Client: How does a small helical binder hold a surface where greasy and aromatic side chains lie among charges of both signs? My target is barstar, the barnase inhibitor, from Actinomycetes.

Target sequence: MDYLEIFKMARDRPRMLGLDGSFVAAAAFVNGCDAGNSWRLLDGFREWLATGLGDGANLSWQALVVRHSLSGGSPNSPAELVGEGENSVAVARLFELLEEFWEVRQKRSLAGIFAQYTKVFG

Starting minibinder, 75 residues: MNLTFAELDEDDDEDDDSDDAITRRHIKRLVRRHGKNYSSVTEFARVLQNGKNAPLALRHNFTPGLLRRLAELVA

A model of the two together, with the target as the first chain:
């Protein structure tokens, strides 16, 4: 199964995968895919997200994605998402970031991602 | 059986560019950064695996995949 195709389906037709449009459900789905890929699907994702913000080295990737959502400072965590509007924006951002991340990981490698993380956070 | 912080670097091949080696070196860096208050790497890994005594923010630095690899390192 091509995970890029599954994530496009999750973004575009979430109900076909049993997803309800919430960020919590989409994030749980991504974790399930990671588990099904020997836990290697998300290697470097948290580090890349934190480096992009210059902050949040002690946050989960889910919280970091929410921080990357549109406003840059609020909401700050999945628990702060209010209503379908904010959840929809966060879900769209999640799948955008994942697509960008895998292109970055392929081109710049895990070594580049981890080096930048260490440079920013020590 | 305890892996010490001094022993942590003994098996690294710095010329190995595989993703596994790169990730292992990153894990070791996180361990050195966050494990300073523990008696050994093995003890730190055990605390992270239990979840009961590790601060939540500390655990977030380690995804499940990284925790699995840390467990293999200290085995």
């Amino acid at each position: 199964m091509d995970y890029l195709e599954i994530f496009k389906m999750a973004r575009d037709r979430p109900r076909m995968l049993g997803l309800d449009g919430s960020f919590v459900a989409a994030a749980a789905f991504v974790n399930g895919c990671d588990a099904g890929n020997s836990w290697r699907l998300l290697d470097g994702f948290r580090e890349w997200l934190a480096t992009g913000l210059g902050d949040g080295a002690n946050l989960s990737w889910q919280a970091l994605v929410v921080r990357h959502s549109l406003s840059g400072g609020s909401p700050n965590s999945p628990a702060e998402l209010v209503g379908e509007g904010e959840n929809s924006v966060a879900v769209a951002r999640l799948f955008e970031l994942l697509e960008e991340f895998w292109e970055v990981r392929q081109k710049r490698s895990l070594a580049g991602i981890f080096a930048q993380y260490t440079k920013v956070f020590g | 059986m305890n892996l010490t912080f001094a022993e942590l670097d003994e098996d690294d091949d710095e010329d190995d560019d595989s993703d596994d080696a790169i990730t292992r070196r990153h894990i070791k860096r996180l361990v050195r950064r966050h494990g300073k208050n523990y008696s050994s790497v093995t003890e730190f890994a055990r605390v992270l695996q239990n979840g009961k005594n590790a601060p939540l923010a500390l655990r977030h630095n380690f995804t499940p995949g990284l925790l699995r690899r840390l467990a293999e390192l200290v085995a």

Consultant: It has to cover the nonpolar parts without stranding charged groups away from water or a partner. Every structure and binding effect we discuss is computed, not measured. At the start, binder helix 2 lies along target Leu110, Phe114 and Tyr117, helix 4 meets the target loop from Asn58 to Ser60, and helix 5 rests against target Trp39. Each variant is compared with the working design, meaning the best so far.

Client: What do Arg68Leu and Arg69Asn do in helix 5?

Consultant: The variant ranks about level. Binder Arg68 lies against target Trp39, which Leu68 only grazes. Binder Arg69 forms a salt bridge with target Asp43 but sits near the positive target Arg40. Asn69 gives up attraction and repulsion together, so they may offset. Binder Thr63 also gains contact with target Arg46. Neither swap is kept.

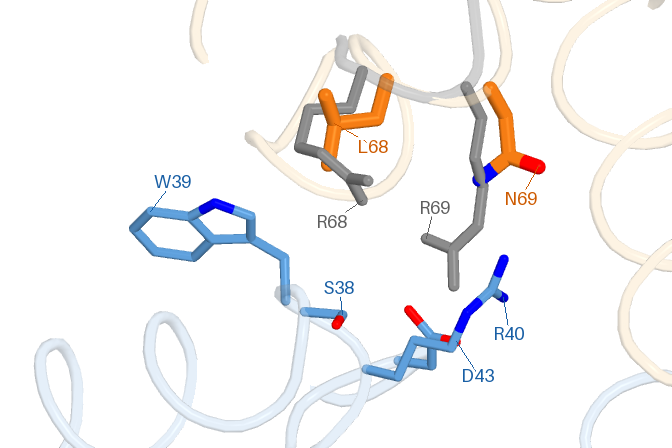
Arg68Leu and Arg69Asn near target Trp39, Arg40 and Asp43, with old side chains gray, new ones orange and target residues blue. Here and below, any dashes link polar atoms that lie close in one sampled model; the text follows the consensus of the predictions, so the two can differ.

Client: And Thr23Trp with His26Val, in helix 2?

Consultant: That is a poorer predicted binder. Binder His26 hydrogen-bonds to target Glu47 and nestles against target Phe114 and Tyr117, while binder Thr23 just skims the surface. The variant has no reliable placement, so crowding by tryptophan and a gap left by valine are only possibilities.

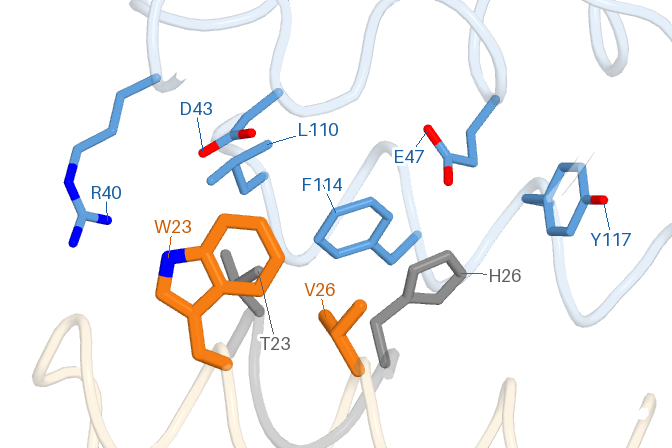
Thr23Trp and His26Val overlaid on the earlier pose, near target Glu47, Leu110, Phe114 and Tyr117.

Client: What about Asp20Lys in helix 2 with Arg69His?

Consultant: Predicted binding is essentially unchanged. Binder Asp20 pairs with target Arg40, whereas Lys20 finds no lasting partner. Binder His69 still reaches target Asp43, by a hydrogen bond. Helix 2 also loses contacts with target Leu110, Thr118 and Phe121, and it is unclear why all this costs so little. The working design stays.

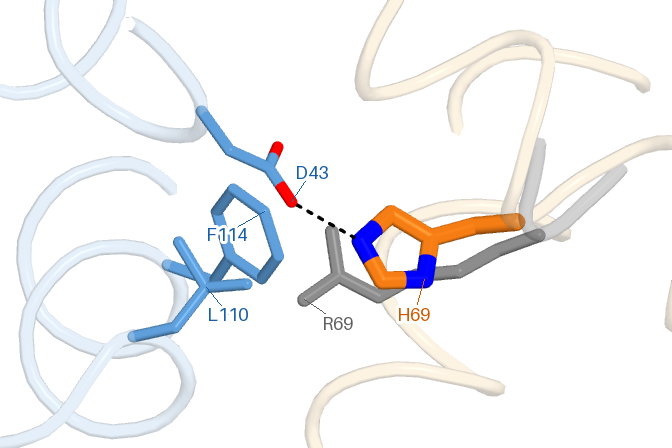
Arg69His with target Asp43, Leu110 and Phe114, the old binder overlaid on the new pose.

Client: How does His26Leu fare alone?

Consultant: It is predicted to weaken binding. Leucine offers neither histidine's hydrogen bond to target Glu47 nor a flat ring for target Phe114 and Tyr117. Its own contacts are uncertain, but being greasy seems insufficient here.

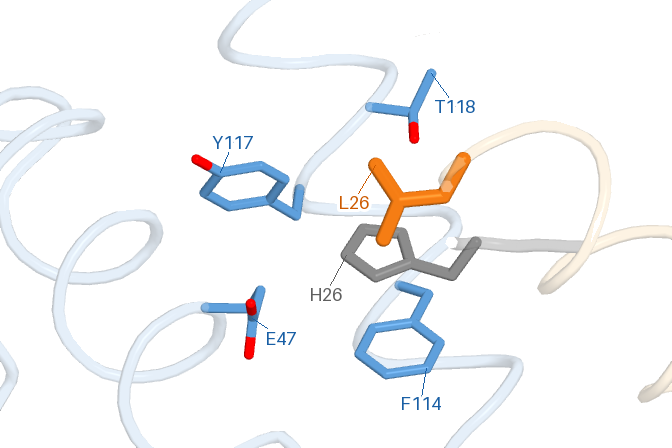
His26Leu beside target Glu47, Phe114, Tyr117 and Thr118.

Client: Suppose His26Asn comes with Arg33Tyr, farther along helix 2?

Consultant: The pair ranks far lower, with no trustworthy pose. Binder Arg33 normally touches target Phe121 and hydrogen-bonds to its backbone, which a rigid tyrosine may not manage. Asparagine keeps binder position 26 polar but removes the ring. Either swap could contribute.

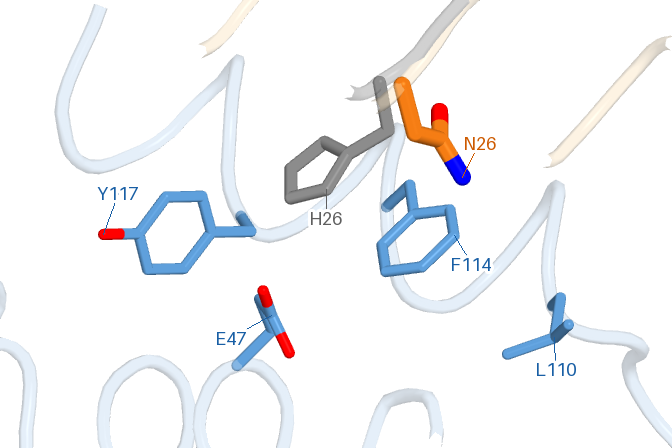
His26Asn overlaid on the earlier pose, with target Glu47, Leu110, Phe114 and Tyr117.

Client: And His26Arg by itself?

Consultant: It is predicted to bind far more weakly. Arginine could in principle pair with target Glu47, but no dependable complex emerges. I infer that its long, charged chain fits badly where histidine lies against the target's aromatic rings.

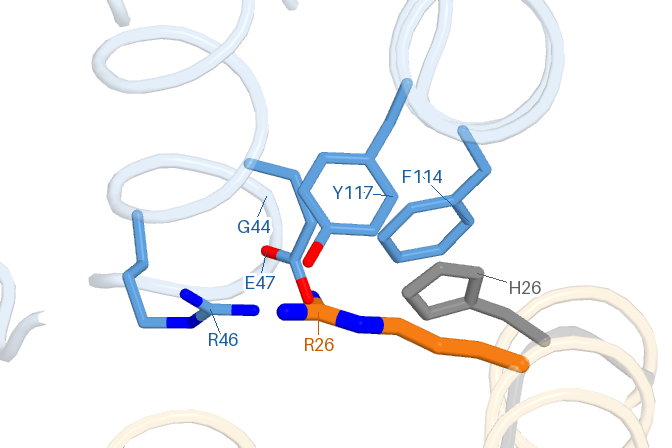
His26Arg overlaid on the earlier pose, among target Arg46, Glu47, Phe114 and Tyr117.

Client: What happens with Asp19Met and Leu30Phe, both in helix 2?

Consultant: They make a much poorer predicted binder. Binder Asp19 rests on target Leu110, and binder Leu30 brushes target Glu47 and Tyr117. Both replacements are larger and might disturb how the helix seats, but the pose is too uncertain to show a cause.

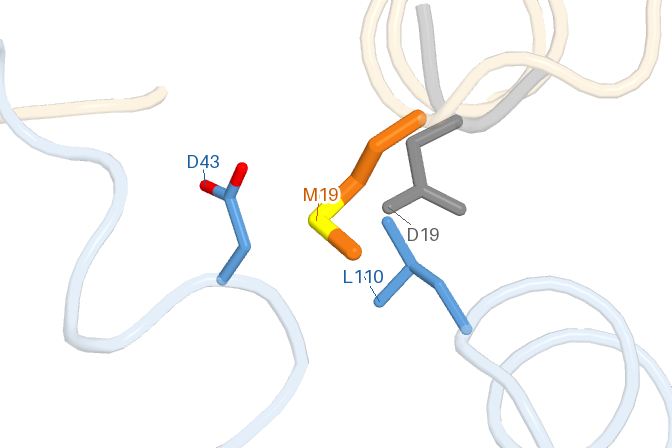
Asp19Met near target Asp43 and Leu110.

Client: Back in helix 5, what of Arg68Glu with Arg69Ile?

Consultant: That variant is inferior by the score, and its placement is unresolved. It replaces the arginines that meet target Trp39 and Asp43. Since leucine and asparagine are tolerated there, I suspect the incoming residues, perhaps an acid in the vicinity of target Asp43, or a branched, nonpolar group facing charges.

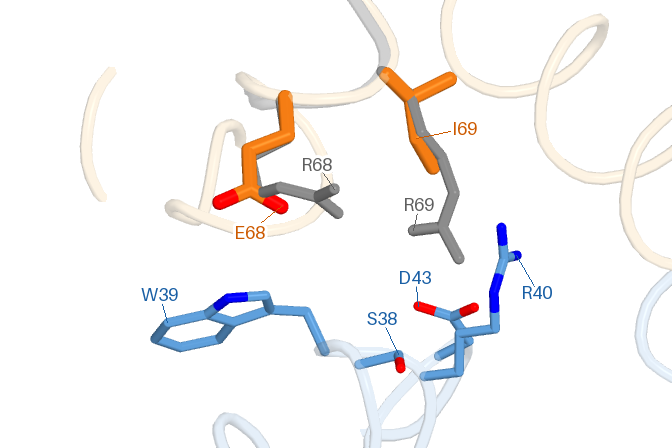
Arg68Glu and Arg69Ile overlaid on the earlier pose, by target Trp39, Arg40 and Asp43.

Client: And Arg69Gln alone?

Consultant: The ranking hardly moves, so it is not kept. The salt bridge to target Asp43 goes, as does the like charge beside target Arg40, which glutamine only brushes. Binder Arg68 leaves target Trp39, while binder Asn61 gains a hydrogen bond to target Tyr117. That salt bridge appears dispensable.

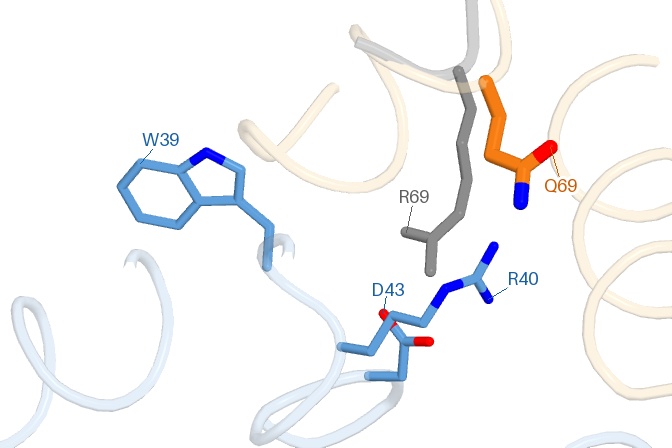
Arg69Gln beside target Trp39, Arg40 and Asp43.

Client: How about His26Phe with Arg33Leu?

Consultant: It is about equal by the score, and the starting sequence remains the working design. Binder Phe26 lacks the hydrogen bond but still lies against target Glu47, Phe114 and Tyr117. Given the other swaps there, a flat ring seems to matter most. Other changes blur that reading, though: binder Leu33 lets go of target Phe121, binder Arg68 leaves target Trp39, and binder Asn61 and Thr63 gain contacts with target Arg46.

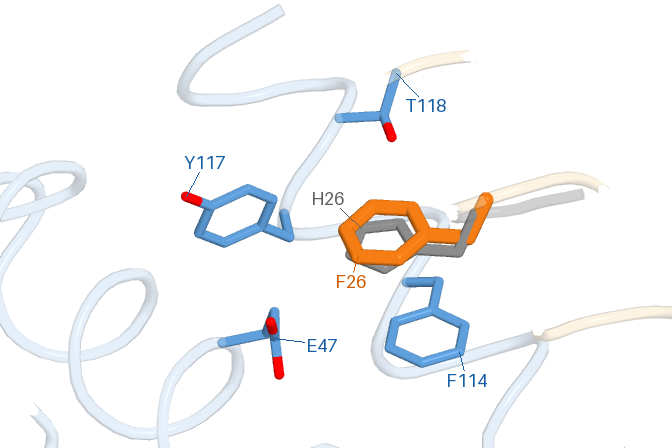
His26Phe among target Glu47, Phe114, Tyr117 and Thr118.

Client: What do Pro64Met and Gly65Phe do, early in helix 5?

Consultant: They are predicted to weaken binding greatly. Binder Pro64 sits against target Trp39, with binder Gly65 just within reach of it. Proline's ring suits both an aromatic face and a helix's first turn. Losing it, or adding bulk next door, could hurt, but there is no credible pose to tell from.

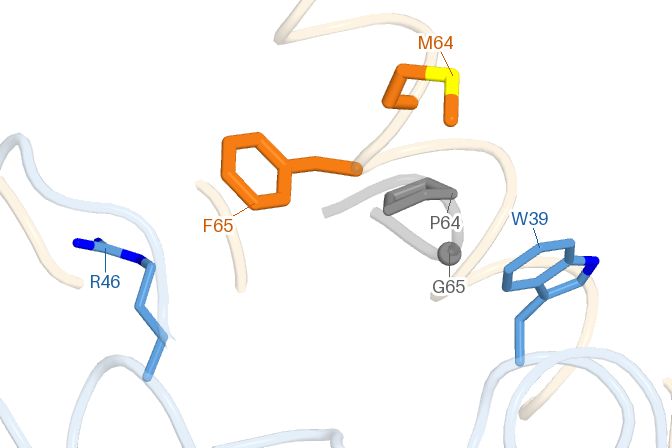
Pro64Met and Gly65Phe overlaid on the earlier pose, near target Trp39 and Arg46.

Client: And Pro64Lys with Gly65Phe?

Consultant: This too ranks far lower, leaving the arrangement at target Trp39 unknown. The shared phenylalanine is a suspect, as glycine's spot may have little room. Both variants also remove proline, however, so neither isolates it.

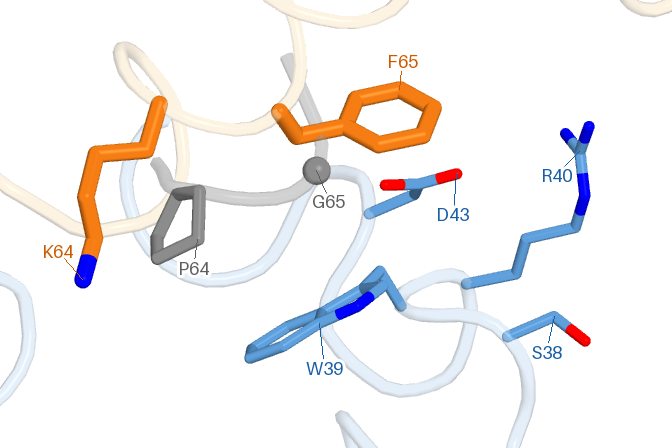
Pro64Lys and Gly65Phe overlaid on the earlier pose, near target Ser38, Trp39, Arg40 and Asp43.

Client: What about Arg33Lys with Pro64Ile?

Consultant: This is a better predicted binder, and it becomes the working design. Binder Lys33 hydrogen-bonds to the backbones of target Phe121 and Gly122, where arginine reaches only the former. Its flexible amine may suit the oxygens at the end of the target chain. Binder Ile64 keeps a nonpolar contact with target Trp39, so proline is not essential. The credit cannot be divided between the swaps.

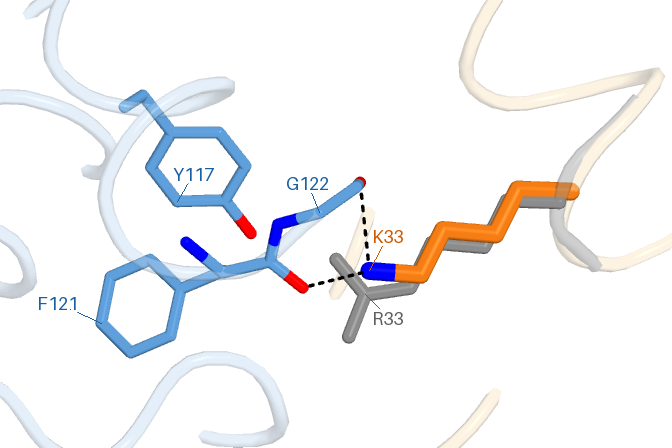
Arg33Lys with target Tyr117, Phe121 and Gly122.

Client: And Leu58Val, in helix 4?

Consultant: It ranks higher and is carried forward. Neither leucine nor valine holds a stable contact with the target here, so the contacts do not explain the gain. The smaller side chain might change how helix 4 settles.

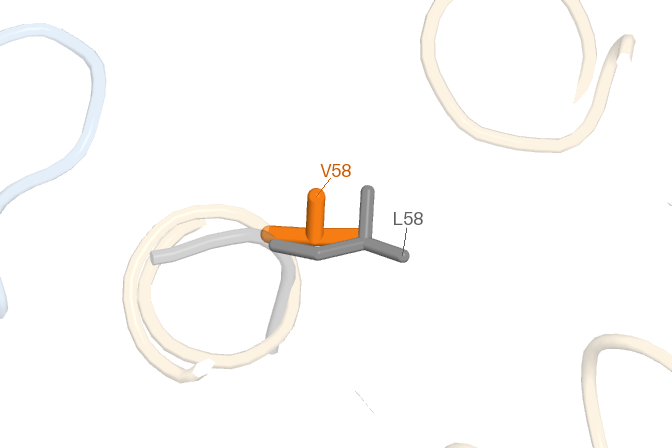
Leu58Val in the binder, with no target residue near enough to draw.

Client: What comes of Asn61Gly, in the loop after helix 4, with Ile64Pro?

Consultant: The variant is predicted to bind far more tightly, and both swaps join the working design. Binder Asn61 touches target Arg46 and hydrogen-bonds with it and target Asn58, while Gly61 only skims that area. Helix 4 changes its grip: binder Ala57 and His60 lose their contacts, and binder Val58 now rests on target Leu59 and Ser60. Glycine's backbone freedom may allow this shift. Yet the restored proline, which also lies against target Trp39, may contribute too.

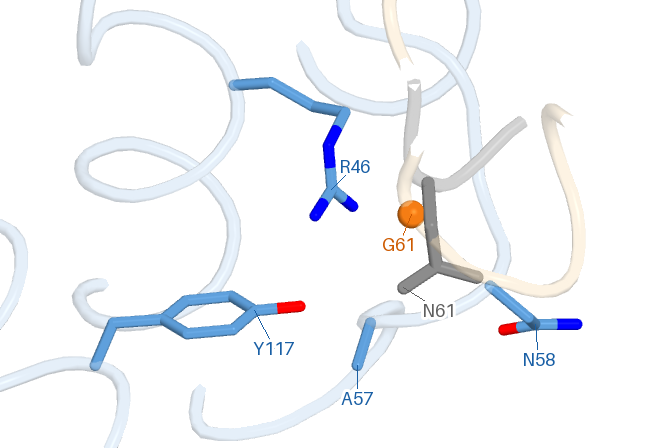
Asn61Gly near target Arg46, Ala57, Asn58 and Tyr117.

Client: How do Val58Ser and Arg69Tyr fare?

Consultant: They are far inferior by the score and are not kept. Binder Ser58 only grazes target Leu59 and Ser60, which valine covers. Binder Tyr69 loses arginine's salt bridge to target Asp43 and its hydrogen bond to the backbone of target Trp39. Binder His26 also sits less snugly against target Glu47. Since some earlier variants spare Arg69 no harm in replacing it, I suspect the lost nonpolar contact, though tyrosine's bulk could also be responsible.

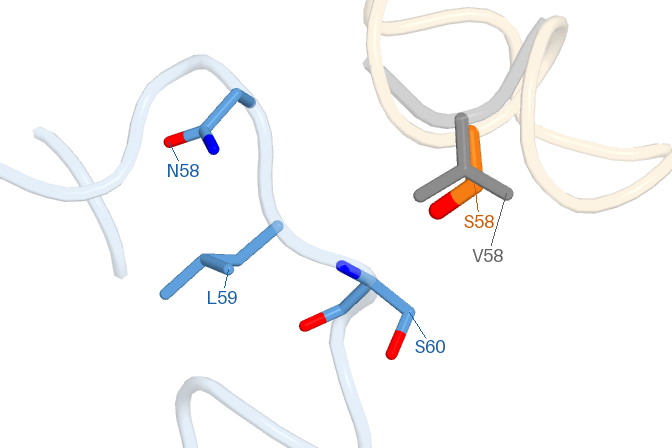
Val58Ser beside target Asn58, Leu59 and Ser60.

Client: Which design comes out best overall?

Consultant: The one carrying Arg33Lys, Leu58Val and Asn61Gly, with Pro64 as at the start. It ranks far higher than the starting design, and its interface is predicted with confidence.

Its sequence: MNLTFAELDEDDDEDDDSDDAITRRHIKRLVRKHGKNYSSVTEFARVLQNGKNAPLAVRHGFTPGLLRRLAELVA

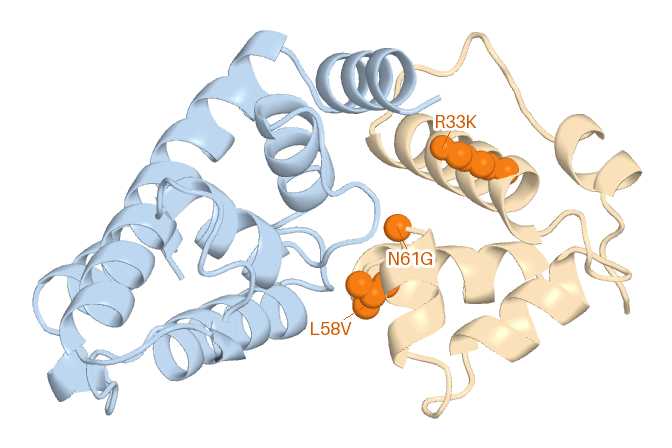
The whole final complex, with the target pale blue, the binder pale orange and side chains that differ from the start as orange spheres.

Client: So what does this target want from a binder?

Consultant: The predictions favor a flat ring at binder position 26, histidine or possibly phenylalanine, against target Glu47, Phe114 and Tyr117. Nearby, binder Ile22 covers target Leu110, Ala111 and Phe114, though no variant tests it. They also favor a compact nonpolar residue at binder 64 against target Trp39, and valine at binder 58 by target Leu59. Binder Lys33, reaching the end of the target chain, and Gly61 in the binder's loop belong to favored variants, though each arrives with a second swap. The salt bridges from binder 20 and 69 look negotiable.

The predictions argue against leucine or arginine at binder 26. On the less certain evidence of paired swaps, they also disfavor valine or asparagine there, added bulk at binder 19, 23, 30 or 65, and the binder combinations Glu68 with Ile69 and Ser58 with Tyr69.